# A nanobody against a bacterial molybdenum cofactor biosynthesis protein

Target, a bacterial molybdenum cofactor biosynthesis protein: MNTLEIEWRHLEKDGSTCIRCTDTGQALNEVVAKLAEECRPHGWEIKYKETKLTEEDITESNMILFNGVPIESVIPEAKASESHCESCCEITGEPTTSCRTLEIKDQLYEGIPASIVREAICELAQCCK

Starting nanobody, numbered sequentially along the chain: QVQLQESGGGLVQPGGSLRLSCAASGDISSIFAMGWYRQSPGKQRELVATIISGRPASHVYSVKGRFTISRENAKNAWYLQMNSLKPEDTGVYYCHAVTFSAEQSWGQGTQVTVSS

This is the structural model for those sequences.
């Protein structure tokens, strides 16, 4: 049995998180639930955990790791980037807070969509066909 | 069945440089991704850099422009060049590998101490 451990690292304060993290979390919950059932017959177990970060670690917020490999390394032509995050500013109290984005070619993703999360899992676990 | 061994850690002054090396042995052809993590006292192990064959290296923001991960295929090794070191870079640095079957391997760690 091979194990794909998915870790989502995200800023959280008092039960709240930024908009892009909320969107990414929803995408993760959707995809992980579906693929856990699809992958088990192929000898793959999917484990998922959240790692809640404080303001001190804001530069790691909204990071998705697959067995320790970041999503931008799994998806072709992807790279980590950053953009101004107003909802993060409300959480940190800092007016110029920037948070992680995912850039694929010339497309910027602040919240990581379910289709991209699925592509990464399928690339690693070989269980999507 | 990949074994990893780090080397190159040590004590260095702020602003100095170190080069960490990771030597891989065992089923080398199965390695999909290579990386470096670090763990500072009282903190969780955190990603520093990752590289996959044929793709640009990825570095976390706190080390971008100062650290560079690189790979030497002929020696089955990868490196972390650390420049402009700061006291907050102090920690144990772990070599990391992931196979095409998503199996993870970790080195034993090498201590980096940045102190004046």
């Amino acid at each position: 049995m091979n194990t794909l451990e998915i870790e989502w690292r995200h800023l959280e304060k008092d039960g709240s998180t930024c908009i892009r993290c909320t969107d990414t979390g929803q995408a993760l919950n959707e995809v992980v639930a579906k693929l856990a059932e699809e992958c088990r017959p192929h000898g793959w177990e999917i484990k998922y955990k959240e790692t809640k970060l404080t303001e001190e670690d804001i530069t790691e917020s909204n990071m998705i790791l697959f067995n320790g490999v970041p999503i931008e390394s799994v998806i072709p032509e992807a790279k980590a980037s950053e953009s101004h995050c107003e909802s993060c500013c409300e959480i940190t109290g800092e007016p110029t807070t920037s948070c992680r984005t995912l850039e694929i070619k010339d497309q910027l993703y602040e919240g990581i969509p379910a289709s991209i999360v699925r592509e990464a899992i399928c690339e690693l676990a070989q269980c999507c066909k | 069945q990949v074994q990893l061994q780090e080397s190159g850690g040590g004590l260095v002054q702020p602003g100095g440089s170190l080069r960490l090396s990771c030597a891989a042995s065992g089923d080398i052809s199965s390695i999909f991704a290579m990386g470096w993590y670090r763990q500072s006292p009282g903190k969780q192990r955190e990603l520093v850099a990752t590289i996959i064959s044929g793709r640009p290296a990825s570095h976390v923001y706190s080390v971008k422009g100062r650290f560079t991960i690189s790979r030497e295929n002929a020696k089955n090794a990868w490196y972390l060049q650390m420049n402009s070191l700061k006291p907050e870079d102090t920690g144990v640095y772990y070599c990391h590998a992931v196979t095409f079957s998503a199996e993870q391997s970790w080195g034993q760690g090498t201590q980096v101490t940045v102190s004046s």

All structures and outcomes described here were computed, and none was measured.

## The CDR loops along the target surface

The first mutant, with threonine in place of Ile52 in the binder's CDR2, was disfavored by the calculation. Isoleucine had rested against the target's Ser73, and with the smaller, more polar threonine the binder could not be placed reliably.

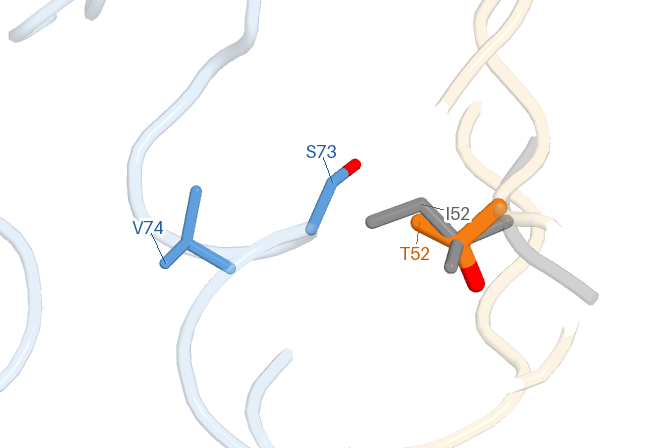
Threonine in place of Ile52 near the target's Ser73 and Val74, with old side chains gray, new ones orange and target residues blue. Each close-up shows one of several predicted models, with close polar atoms joined by dashes; the text follows the consensus of the predictions, so the two can differ.

Three CDR3 replacements, tyrosine in place of Val98, glycine in place of Ser101 and leucine in place of Gln104, were predicted to diminish binding. Val98 had touched the target's Asn67 and Val69, and Gln104 had hydrogen-bonded to Asn67, which a leucine side chain cannot do. The new pose was uncertain.

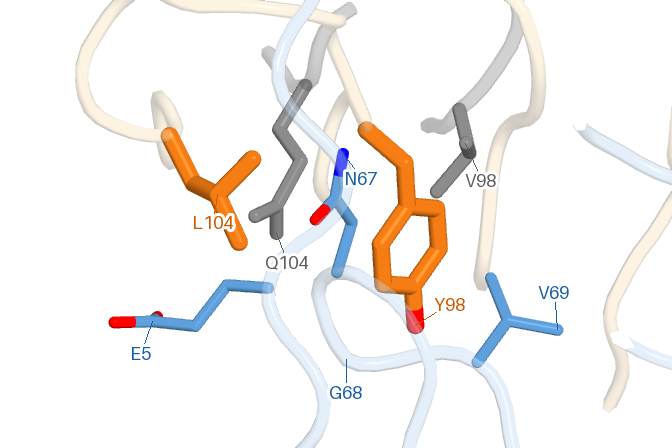
Tyrosine in place of Val98 and leucine in place of Gln104 near the target's Asn67 and Val69.

Leucine in place of Ile52, proline in place of Ser58 and lysine in place of Ala102 were together predicted to be deleterious. Ala102, in CDR3, had lain against the target's Trp44, where a charged side chain may fit poorly. With no dependable pose, however, the CDR2 replacements could equally have been responsible.

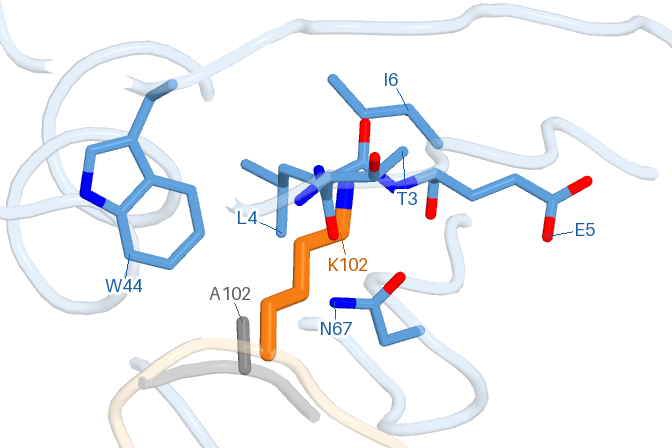
Lysine in place of Ala102 near the target's Trp44 and Asn67.

Valine in place of Phe32, in CDR1, was strongly disfavored by the calculation. The ring had made a hydrophobic contact with the target's Leu124, which valine was perhaps too short to reach, and no clear binding arrangement emerged.

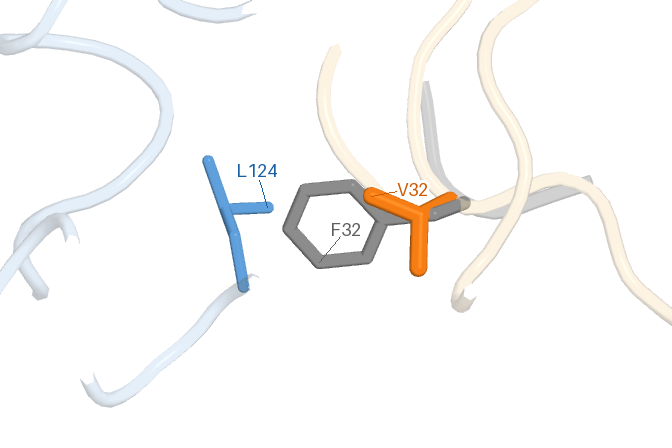
Valine in place of Phe32 near the target's Leu124.

## The target's Asn67 loop and Trp44

Tyrosine in place of His96, in CDR3, was predicted to boost binding greatly. Histidine had leaned on the target's Gly68, whereas the longer tyrosine hydrogen-bonded to the backbone of Asn67. The binder shifted, bringing its Phe32 against Trp44 and Asn67 and removing a close approach between its Glu46 and the target's similarly charged Glu60. Any of these may have helped, and this became the best design so far.

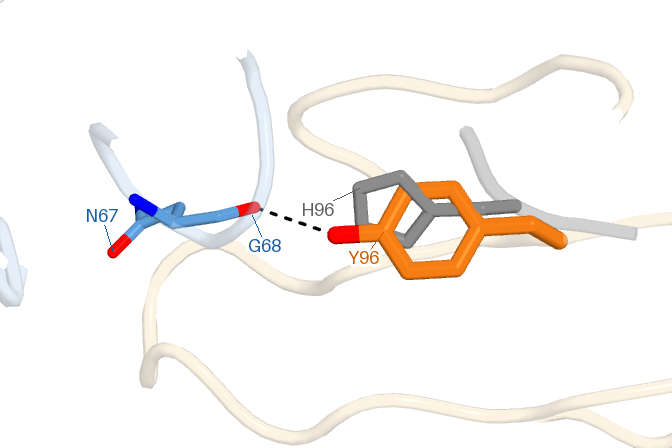
Tyrosine in place of His96 beside the target's Asn67 and Gly68.

The next mutant had threonine in place of both Phe32 and Phe100, and leucine in place of both Thr50 and Ala102. It was predicted to be highly deleterious. Both rings had contacted the target's Trp44, so stripping away aromatic surface was a plausible cause, although the pose was too uncertain to confirm it.

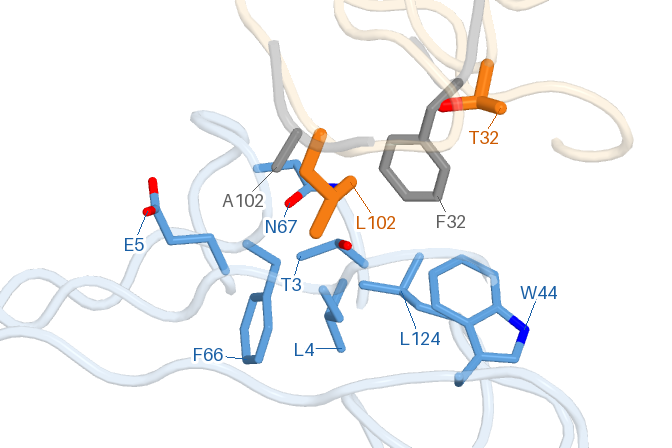
Leucine in place of Ala102 and threonine in place of Phe32 near the target's Trp44, Asn67 and Leu124.

The calculation also strongly disfavored isoleucine in place of Phe32, threonine in place of Ile52, proline in place of Val98 and asparagine in place of Phe100. Asn100 retained the old contacts, but residue 32 lost the target's Trp44 and Leu124, and residue 52 traded Val69 and Leu124 for Val74. Thinner hydrophobic cover probably contributed.

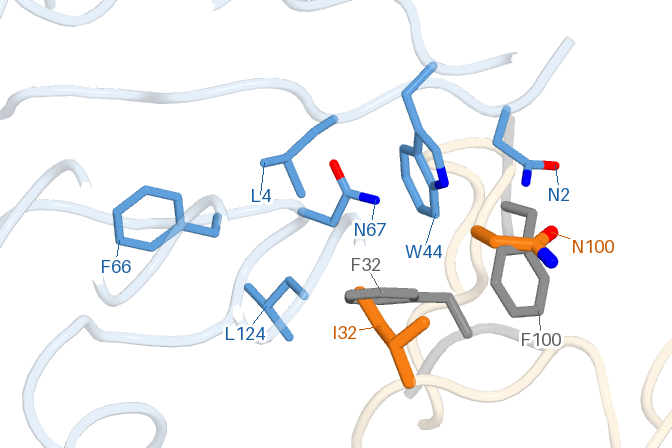
Asparagine in place of Phe100 and isoleucine in place of Phe32 near the target's Asn2, Trp44 and Leu124.

Tyrosine in place of Phe32, on its own, was predicted to diminish binding sharply. The ring still met the target's Trp44 and Asn67 but lost Leu124, suggesting that this pose accommodated the added hydroxyl poorly.

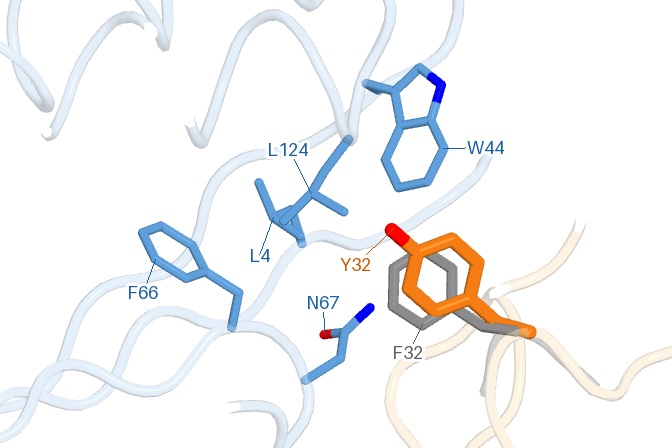
Tyrosine in place of Phe32 near the target's Trp44, Asn67 and Leu124.

Leucine in place of Ala102 was predicted to be neutral and was not kept. Alanine had touched the target's Thr3, while leucine, in a shifted pose, reached Trp44, Asn67 and Leu124. The binder's Phe32 gave up Trp44 and Asn67, so one hydrophobic side chain seemingly just displaced another.

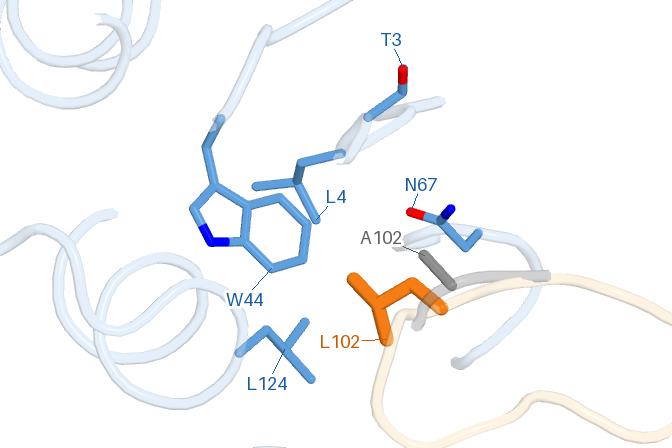
Leucine in place of Ala102 near the target's Thr3, Trp44, Asn67 and Leu124.

A mutant with valine in place of Ile52, threonine in place of Ser101 and leucine in place of Ala102 was favored by the calculation. The pose shifted, and Leu102 nestled among the target's Leu4, Trp44, Asn67 and Leu124, its backbone hydrogen-bonding to Asn67. Val52 sat against Ser73, while Thr101 only grazed the target. Since leucine alone had been neutral, the gain apparently needed at least one of its companions. All three were carried forward in the best design so far.

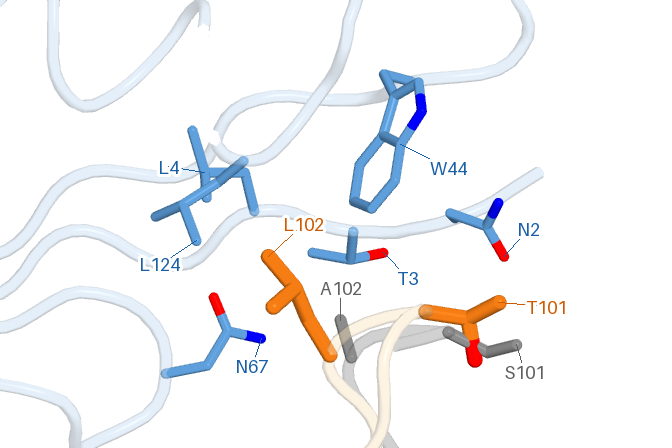
Leucine in place of Ala102 and threonine in place of Ser101 near the target's Leu4, Trp44 and Leu124.

## The target's surface from Val69 to Pro76

Aspartate in place of Ala33, serine in place of Thr50 and asparagine in place of Val98 were predicted to weaken binding severely. Ala33 and Val98 had covered the target's Val69, and Thr50 had touched Pro70. Charged or more polar groups probably suited this nonpolar patch badly, and no trustworthy pose remained.

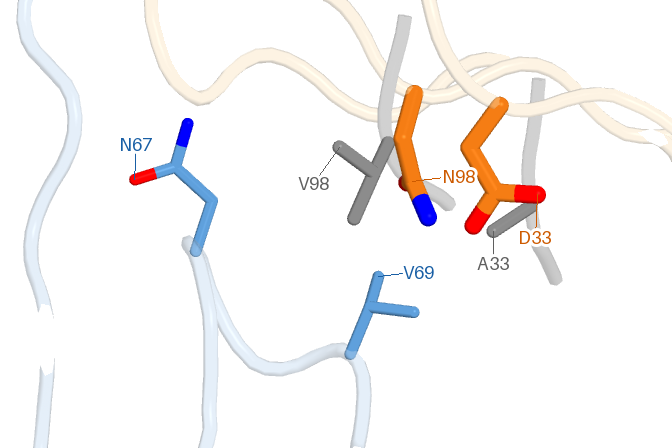
Asparagine in place of Val98 and aspartate in place of Ala33 near the target's Asn67 and Val69.

Leucine in place of Phe32, valine in place of both Thr50 and Arg55, and threonine in place of Val98 were heavily disfavored. Arg55, in CDR2, had hydrogen-bonded to the backbone of the target's Ser73 and Val74, whereas valine made no lasting contact. The binder also moved, with residue 32 leaving Leu124 and residue 50 leaving Pro70, so several anchors went at once.

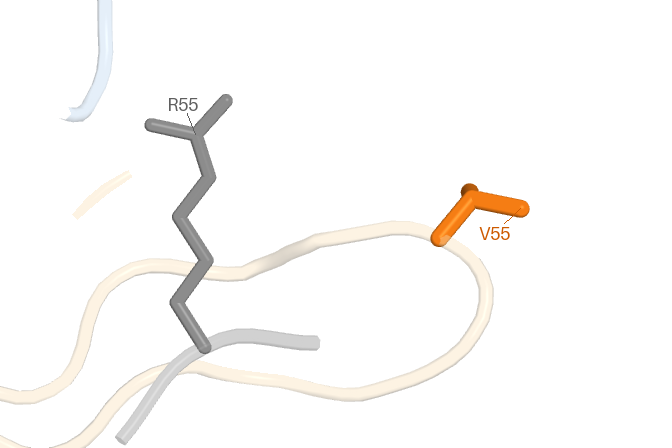
Valine in place of Arg55, with no target residue close enough to draw.

A large predicted loss of binding followed tyrosine in place of Phe32, leucine in place of Arg55 and histidine in place of Val98. Leucine could not supply arginine's hydrogen bonds, and histidine may have crowded the target's Val69. The pose was too doubtful to separate these effects.

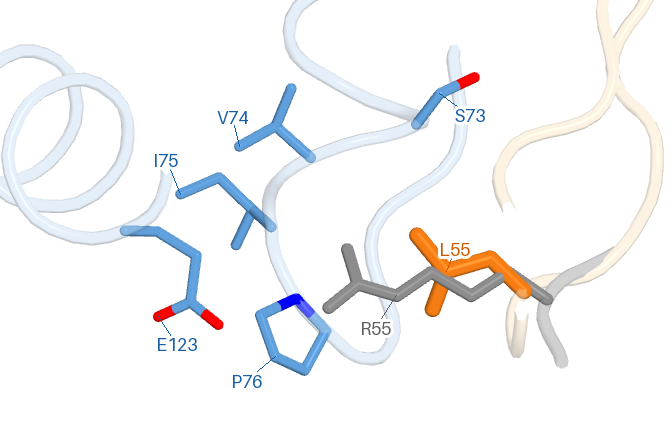
Leucine in place of Arg55 near the target's Ser73, Val74 and Pro76.

## The loop edges and the target's Gly68

Isoleucine in place of Val52, proline in place of Ser53, histidine in place of Tyr96 and alanine in place of Leu102 were predicted to be strongly deleterious. Residue 96 lost its hydrogen bond, by then made to the backbone of the target's Gly68. Residue 102 kept only Trp44, and leaving Leu4, Asn67 and Leu124 may have been costly.

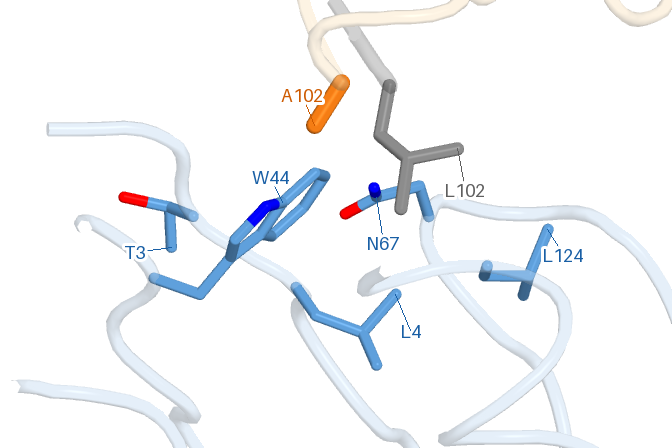
Alanine in place of Leu102 near the target's Leu4, Trp44, Asn67 and Leu124.

Leucine in place of Ile31, in CDR1, was predicted to be neutral and was not retained. Neither side chain touched the target consistently, and the loss of a hydrogen bond from the binder's Gln104 to the Asn67 backbone had little apparent effect.

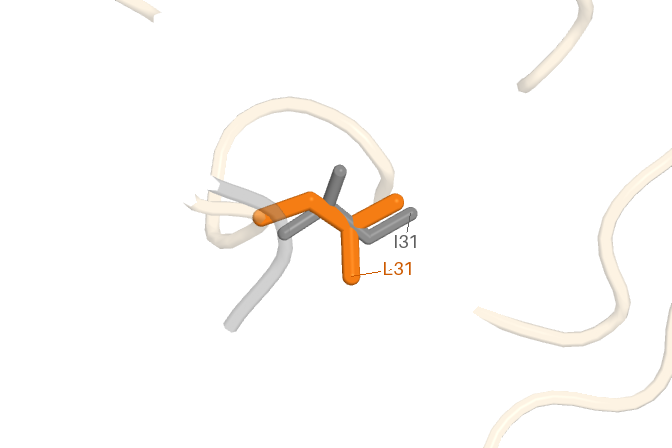
Leucine in place of Ile31, with no target residue close enough to draw.

Leucine in place of Ile31, tyrosine in place of Phe32, proline in place of Ser53 and histidine in place of Tyr96 were together predicted to be beneficial, and all were kept. Tyr32 held the target's Leu124, and His96 touched Gly68 without a hydrogen bond, while residues 31 and 53 made no stable contact. In the binder's framework, Tyr61 reached Thr59, and Lys64 gained a hydrogen bond to the Ala80 backbone and a salt bridge to Glu82.

The local contacts did not explain this gain. Tyr32 had been disfavored earlier, but here Leu102 covered Trp44 instead, which may have left room for the hydroxyl. Pro53 and His96 had also appeared in a disfavored mutant, one lacking Val52 and Leu102.

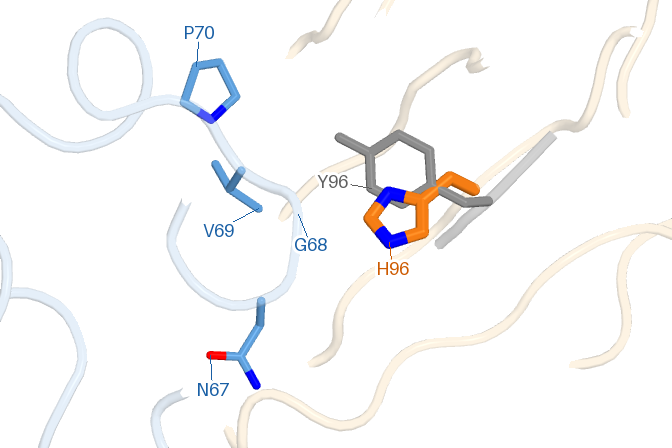
Histidine in place of Tyr96 beside the target's Asn67, Gly68 and Val69.

## The whole interface

That mutant was the best overall, with a confidently modelled interface and far better predicted binding than the start. It carried Leu31, Tyr32, Val52, Pro53, Thr101 and Leu102, with the original His96 restored.

Final nanobody: QVQLQESGGGLVQPGGSLRLSCAASGDISSLYAMGWYRQSPGKQRELVATIVPGRPASHVYSVKGRFTISRENAKNAWYLQMNSLKPEDTGVYYCHAVTFTLEQSWGQGTQVTVSS

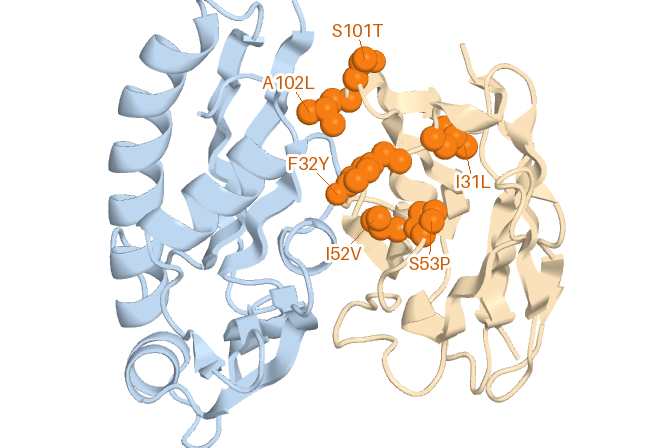
The final complex, with the target pale blue, the binder pale orange and side chains that differ from the start as orange spheres.

The predictions favored hydrophobic cover for the target's Leu4, Trp44 and Leu124, supplied by leucine at binder position 102 and an aromatic ring at 32. Compact residues at 33, 50, 52 and 98 suited the surface around Val69, Pro70 and Ser73. Position 96 could take tyrosine or histidine, depending on the rest of the design.

Around this core, the favored design kept Arg55 to grip the target's Ser73 and Val74 backbone and pair with Glu123. Its framework contributed Tyr37 against Gly68, Leu47 against Met63 and Pro70, and Lys43 and Lys64 opposite the acidic Asp57 and Glu82.

The predictions argued against shrinking residue 32 and, from combined replacements only, against removing Arg55 or putting bulky or polar groups beside the target's Val69. They also favored judging each replacement in its current pose, because the same side chain could fare differently once its neighbors changed.